Student: The target is methylated-DNA--protein-cysteine methyltransferase, with this sequence: MQDLTNLKFEEQVYKITKQIPIGKVSTYKLVAETLGRPKAFRAVGQALKKNPYAPAVPCHRVIKSDFSLGGFNGNLSGPFLQKKIELLKSEGVSFLNGKVNSKFVHDFKD

The starting design is a 90-residue minibinder: QSDQEFIDDLVEFYLDGIEEEPSAEEIEFELYLSNDRPVTVRAPRREARAAGSRSALAAFLLRAAVEENKDEDEDVVEYLRRLLRRLRQQ

Where do they meet?

Tutor: Every structure and outcome here is computed, not measured. The site is rich in positive charge. On the binder's first helix, Phe13 rests against target Arg42, Ala43 and Gln46, and Asp16 against target Arg42, which also forms salt bridges with binder Glu20 and Glu21. On the binder's first strand, Glu28 pairs with target Lys39, while Glu30 pairs with target Arg37 and makes a backbone hydrogen bond to target Lys39. Binder Tyr32 covers target Phe9 and Ala43, and binder Asp36 meets target Lys8 and Phe9.

Student: What does Thr40Ile do in the binder's second strand?

Tutor: It is predicted to be very damaging. The threonine only grazes target Lys39, yet with isoleucine the binder cannot be placed confidently. Perhaps this position needs some polarity, though so slight a contact explains little.

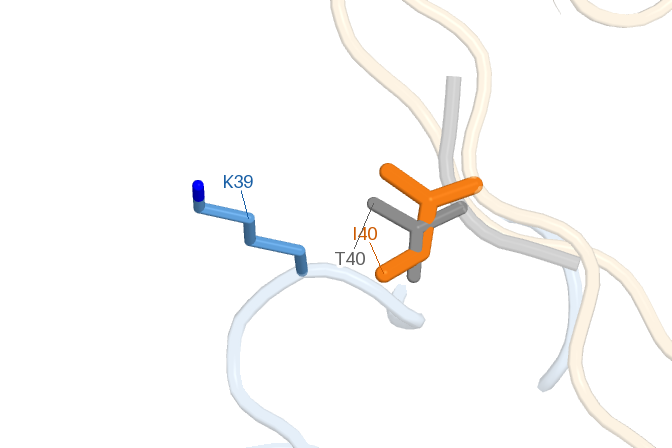
Thr40Ile beside target Lys39, with the old side chain gray, the new one orange and target residues blue. Throughout, dashed lines are the polar contacts of just the one model drawn; the discussion ignores those that don't recur across predictions.

Student: And Glu25Asp, in a binder loop?

Tutor: It ranks higher and becomes the best design so far. Neither acid makes lasting contact with the target, and binder Asp9 loses a hydrogen bond to target Gln46, so the contacts don't explain the gain.

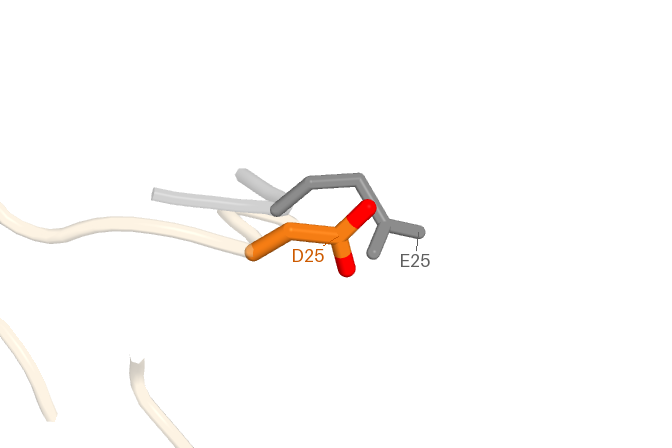
Glu25Asp, with no target residue close enough to draw.

Student: What about Leu33Asp/Thr40Gln/Asp71Glu?

Tutor: Predicted binding is improved, and all three are kept. Binder positions 33, in the first strand, and 71, in a loop, have no stable target contact, while Gln40 brushes target Lys39 as threonine did. Added negative charge may suit this basic site, but no single substitution can take the credit.

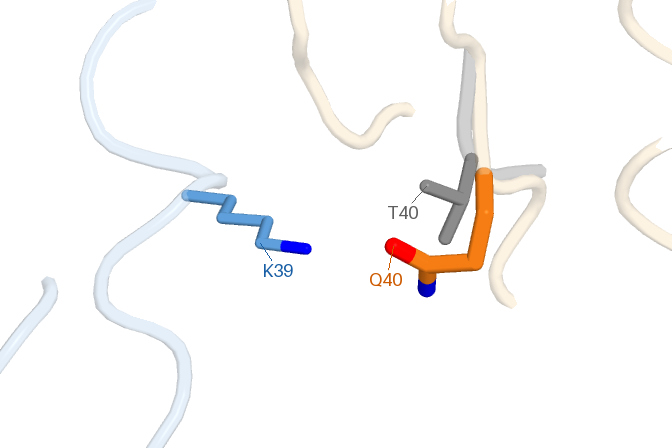
Thr40Gln beside target Lys39.

Student: How does Gly17Lys/Gln40Arg fare?

Tutor: This mutant is predicted to bind far worse. Binder Gly17, in the first helix, lies at the edge of target Arg42, and Gln40 at the edge of target Lys39. After the substitutions, no reliable binding mode emerges. Both bring like charges together, so either could cause repulsion.

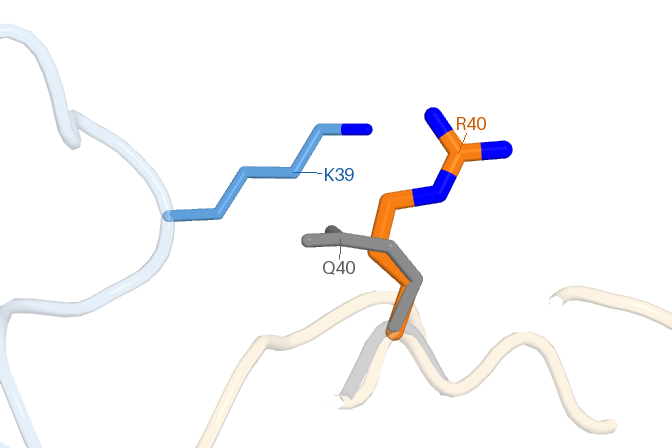
Gln40Arg laid onto the earlier design's pose, with target Lys39.

Student: What happens with Glu28Asp/Phe29Tyr/Leu31Phe, along the first strand?

Tutor: It ranks lower. Binder Asp28 keeps the salt bridge to target Lys39, and positions 29 and 31 still skim target Lys39 and Ala43, respectively. However, binder Phe13 and Tyr32 lose their packing against target Ala43, as does binder Pro38 against target Arg37. The strand may fit differently, though the responsible substitution is unclear.

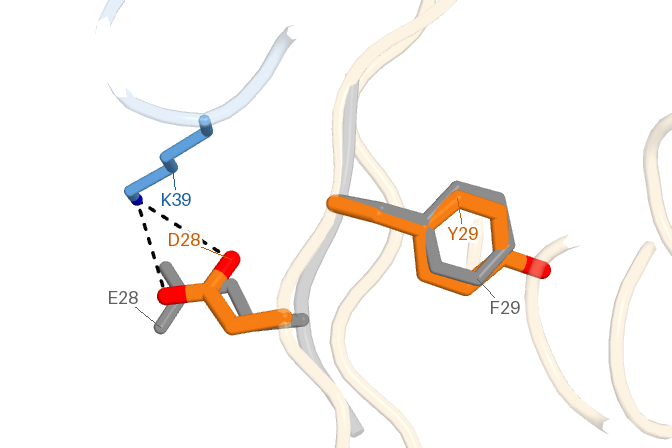
Glu28Asp and Phe29Tyr with target Lys39.

Student: And restoring three starting residues with Asp25Glu/Gln40Thr/Glu71Asp?

Tutor: Predicted binding is reduced. The two loop positions still make no steady contact, and position 40 still grazes target Lys39. Binder Glu5 even gains a salt bridge to target Lys50, so an extra ion pair need not mean a better design. Asp25, Gln40 and Glu71 stay in the binder.

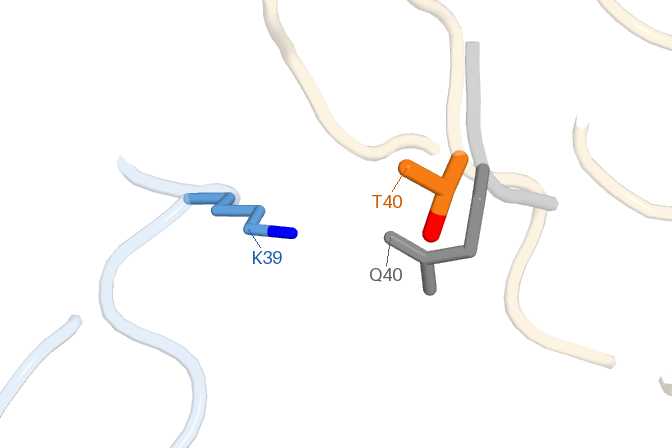
Gln40Thr beside target Lys39.

Student: What about Arg42Glu, at the binder's own Arg42?

Tutor: It is expected to reduce affinity sharply. This second-strand arginine has no persistent target contact, yet the glutamate mutant has no dependable placement. Arginine may support the binder's fold; evidently, adding acid doesn't help everywhere.

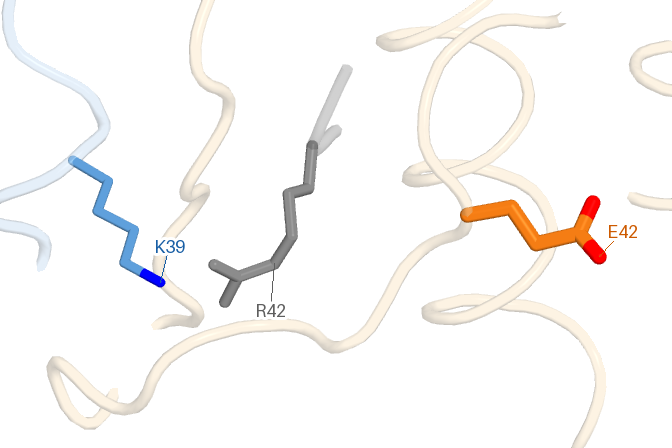
Binder Arg42Glu laid onto the earlier design's pose, with target Lys39.

Student: And Glu78Arg, in the fourth helix?

Tutor: That is predicted to be advantageous and is carried forward. Neither residue engages the target steadily, so the contacts offer no reason. An effect within the binder is possible.

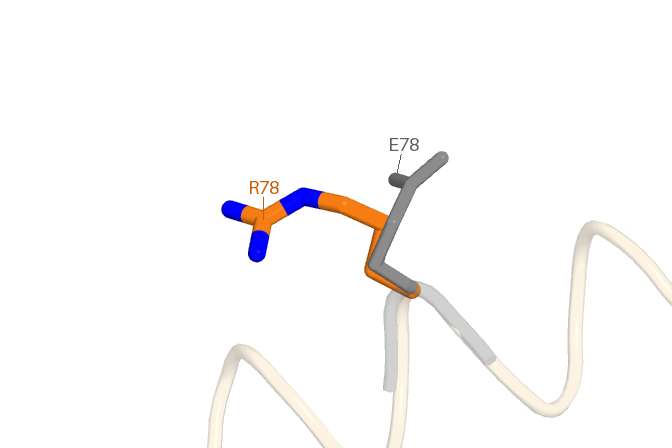
Glu78Arg, with no target residue near enough to show.

Student: What does Glu21Ala do, in the loop after the first helix?

Tutor: The mutant is predicted to bind worse. Glutamate forms a salt bridge with target Arg42, whereas the short, neutral alanine holds no contact. Losing that charge pair is the likely cost.

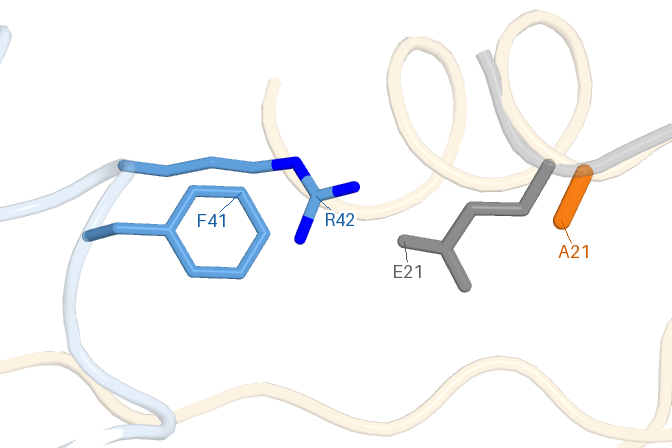
Glu21Ala with target Phe41 and Arg42.

Student: How about Arg54Ser, in the third helix?

Tutor: It ranks far lower. Neither side chain has a regular partner on the target, leaving the drop unexplained. Serine favors helices less than arginine does, so the binder's own structure might suffer.

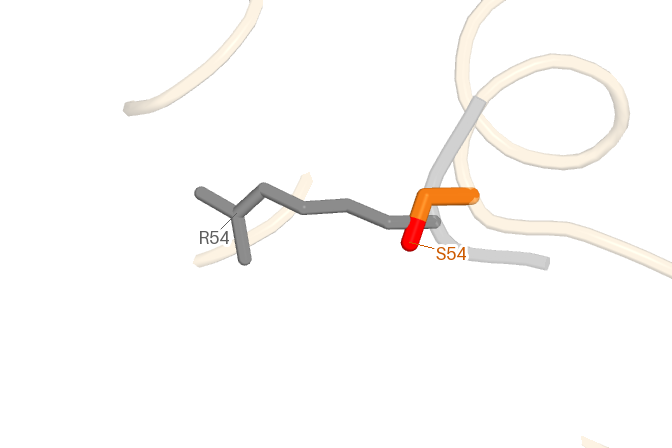
Arg54Ser, with no target residue within drawing range.

Student: And Phe13Asn, in the first helix?

Tutor: Predicted binding is greatly reduced. The ring lies against target Arg42, Ala43 and Gln46, while asparagine offers just a hydrogen bond to that glutamine. Binder Tyr32 also loses its packing against target Ala43, although binder Asp36 gains some against target Phe9. A small polar group apparently cannot replace the broad aromatic surface.

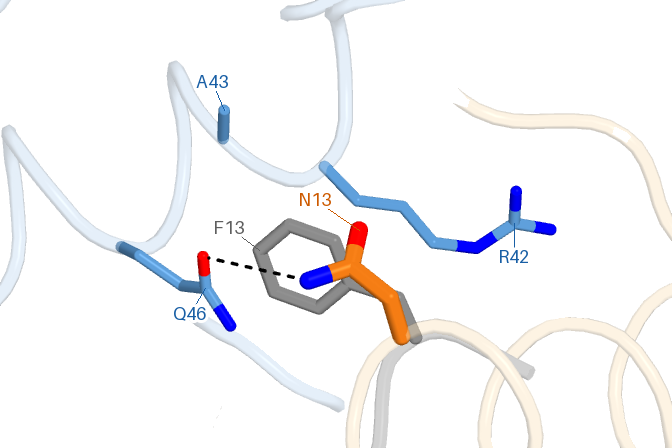
Phe13Asn with target Arg42, Ala43 and Gln46.

Student: What happens with Glu21Lys?

Tutor: It is predicted to bind far worse. The acid that paired with target Arg42 becomes a base, and the complex can no longer be modelled with confidence. This fits the milder alanine result: removing an attraction probably costs less than replacing it with repulsion.

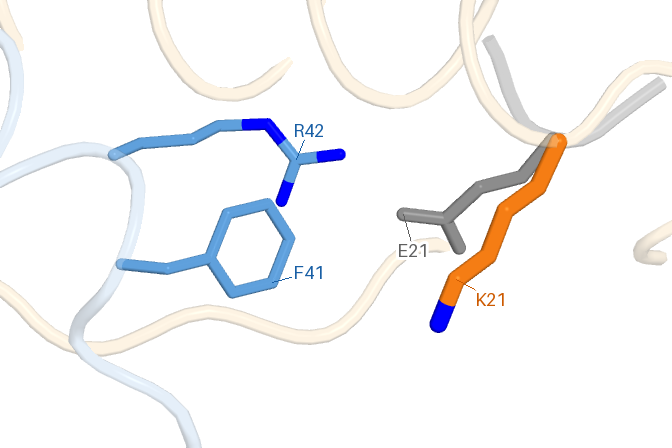
Glu21Lys laid onto the earlier design's pose, with target Phe41 and Arg42.

Student: And Phe29Trp, in the first strand?

Tutor: A large loss of affinity is expected. Both rings make only glancing contact with target Lys39 and Arg42, so the interface shows no clear cause. The bulkier indole may fit poorly within the binder.

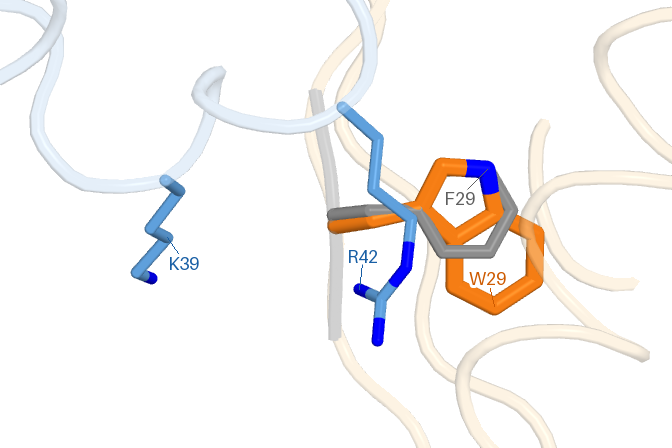
Phe29Trp with target Lys39 and Arg42.

Student: How does Pro38Glu fare, in the second strand?

Tutor: It is predicted to be severely damaging. Proline nestles against target Arg37, and with glutamate the binder's position becomes uncertain. An acid beside arginine looks attractive, but proline's shape and rigid backbone may matter more here.

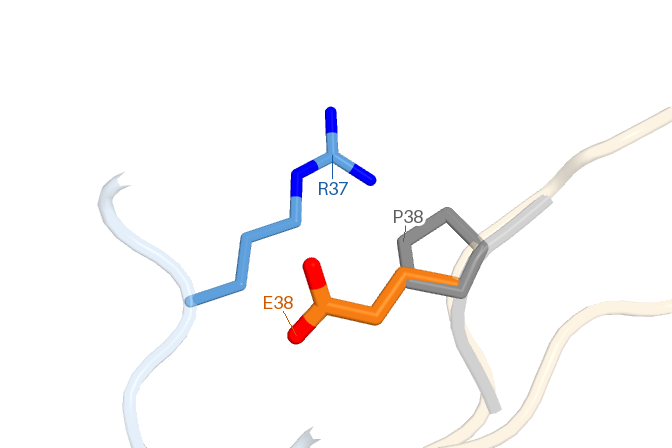
Pro38Glu beside target Arg37.

Student: What about Asp36Asn, in the same strand?

Tutor: This mutant ranks lower. Both side chains lean against target Lys8 and hydrogen-bond to the backbone of target Phe9. Since shape and contacts are preserved, the lost negative charge near that lysine is a plausible cause.

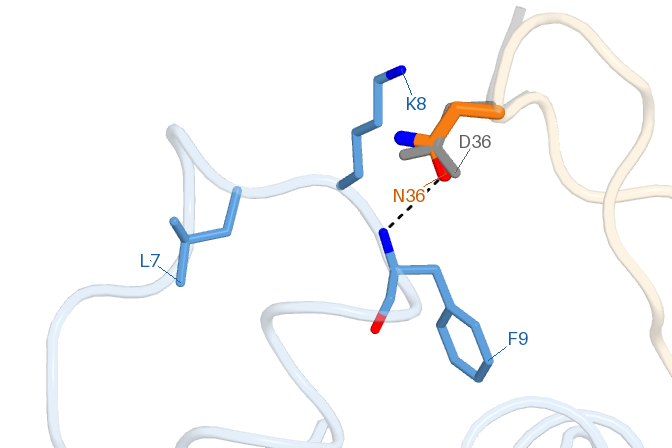
Asp36Asn with target Leu7, Lys8 and Phe9.

Student: And Arg49Ala, in the second helix?

Tutor: Predicted binding is essentially unchanged. Neither residue makes a lasting target contact, though binder Asp36 gains packing against target Phe9. The best design so far stays as it is.

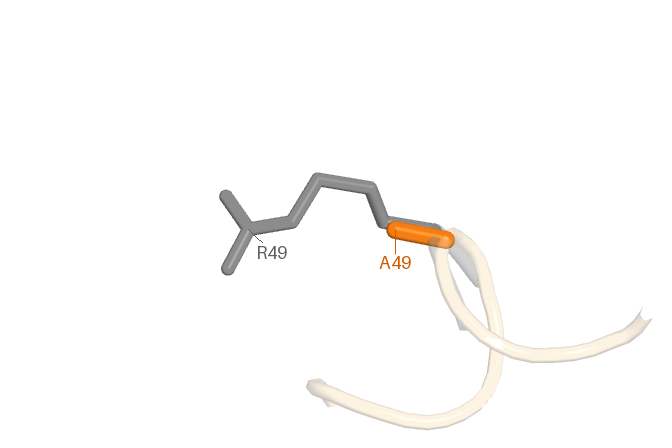
Arg49Ala, with no target residue close enough to draw.

Student: What does Leu31Ala/Arg49Ala do?

Tutor: The pair is expected to enhance affinity, and both are kept. Since Arg49Ala alone changes little, the gain points to Leu31Ala, at least in this combination. Binder Ala31 gives up leucine's faint contact with target Ala43, while binder Asp16 gains packing against target Asn73. A smaller residue on the strand may let the first helix settle better.

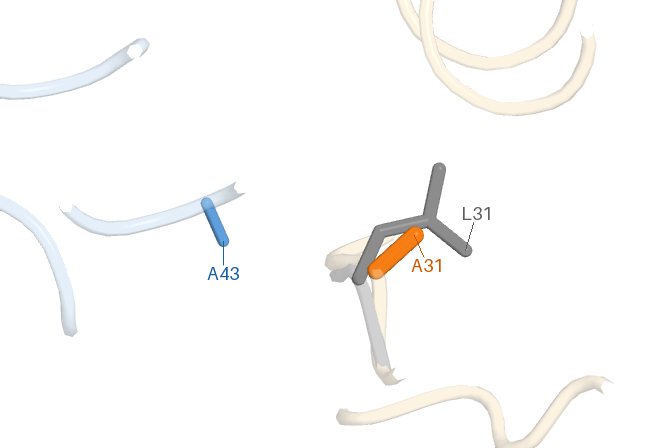
Leu31Ala beside target Ala43.

Student: How about Asp16Ser, in the first helix?

Tutor: It is predicted to bind worse. Aspartate now fits against target Arg42, Phe72 and Asn73 and forms a salt bridge with that arginine, whereas serine only brushes the first two. Binder Glu20 also switches its salt bridge from target Lys64 to target Arg42, which apparently doesn't make up for the lost charge and packing.

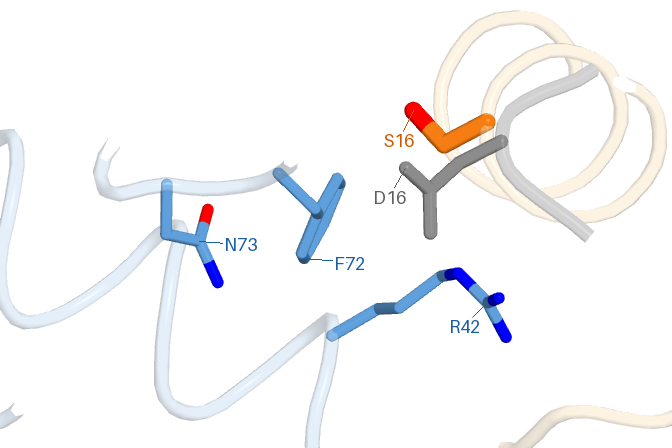
Asp16Ser with target Arg42, Phe72 and Asn73.

Student: And Phe13Tyr?

Tutor: It is predicted to be tolerated, ranking about the same, so phenylalanine stays. Both residues lie against target Arg42, Ala43, Gln46 and Phe72 and make a backbone hydrogen bond to that arginine. Together with the asparagine mutant, this suggests that the ring matters and the hydroxyl adds little.

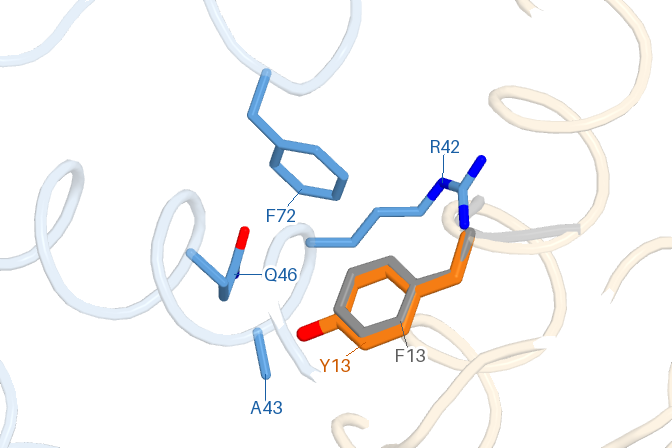
Phe13Tyr with target Arg42, Ala43, Gln46 and Phe72.

Student: Which design is best overall?

Tutor: The one carrying Glu25Asp/Leu31Ala/Leu33Asp/Thr40Gln/Arg49Ala/Asp71Glu/Glu78Arg. It ranks far higher than the start, and its interface is predicted with confidence. Its sequence is: QSDQEFIDDLVEFYLDGIEEEPSADEIEFEAYDSNDRPVQVRAPRREAAAAGSRSALAAFLLRAAVEENKEEDEDVVRYLRRLLRRLRQQ

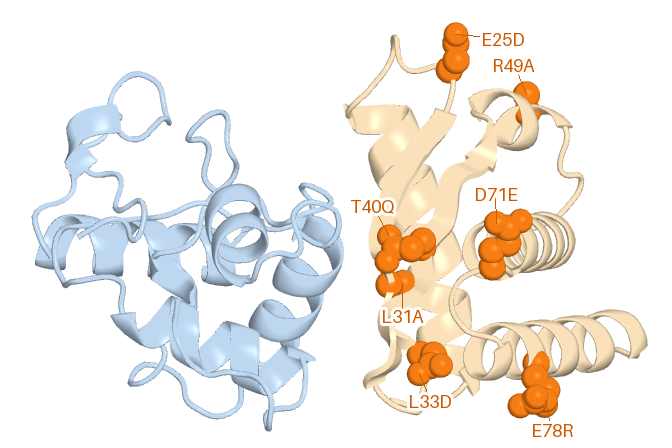
The final complex, with the target pale blue, the binder pale orange and side chains that differ from the start as orange spheres.

Student: So what does this target want from a binder?

Tutor: The predictions favor an aromatic ring at binder position 13, against the target helix bearing Arg42, Ala43 and Gln46, supported by well-placed acids. Binder Asp16 and Glu21 pair with target Arg42, and binder Asp36 sits against target Lys8. Binder Glu20, Glu28 and Glu30 pair with target Lys64, Lys39 and Arg37, respectively, and binder Tyr32 covers target Phe9 and Ala43, though no mutant isolates these four.

Elsewhere in the binder, the predictions favor proline at 38, a small residue at 31 and phenylalanine over tryptophan at 29. They argue against lysine at 21, isoleucine at 40 and positive charges at 17 and 40 together. They also discourage stripping arginines indiscriminately, since the binder's Arg42, Arg54 and Arg78 are each preferred to the alternative tried, despite making no steady contact with the target.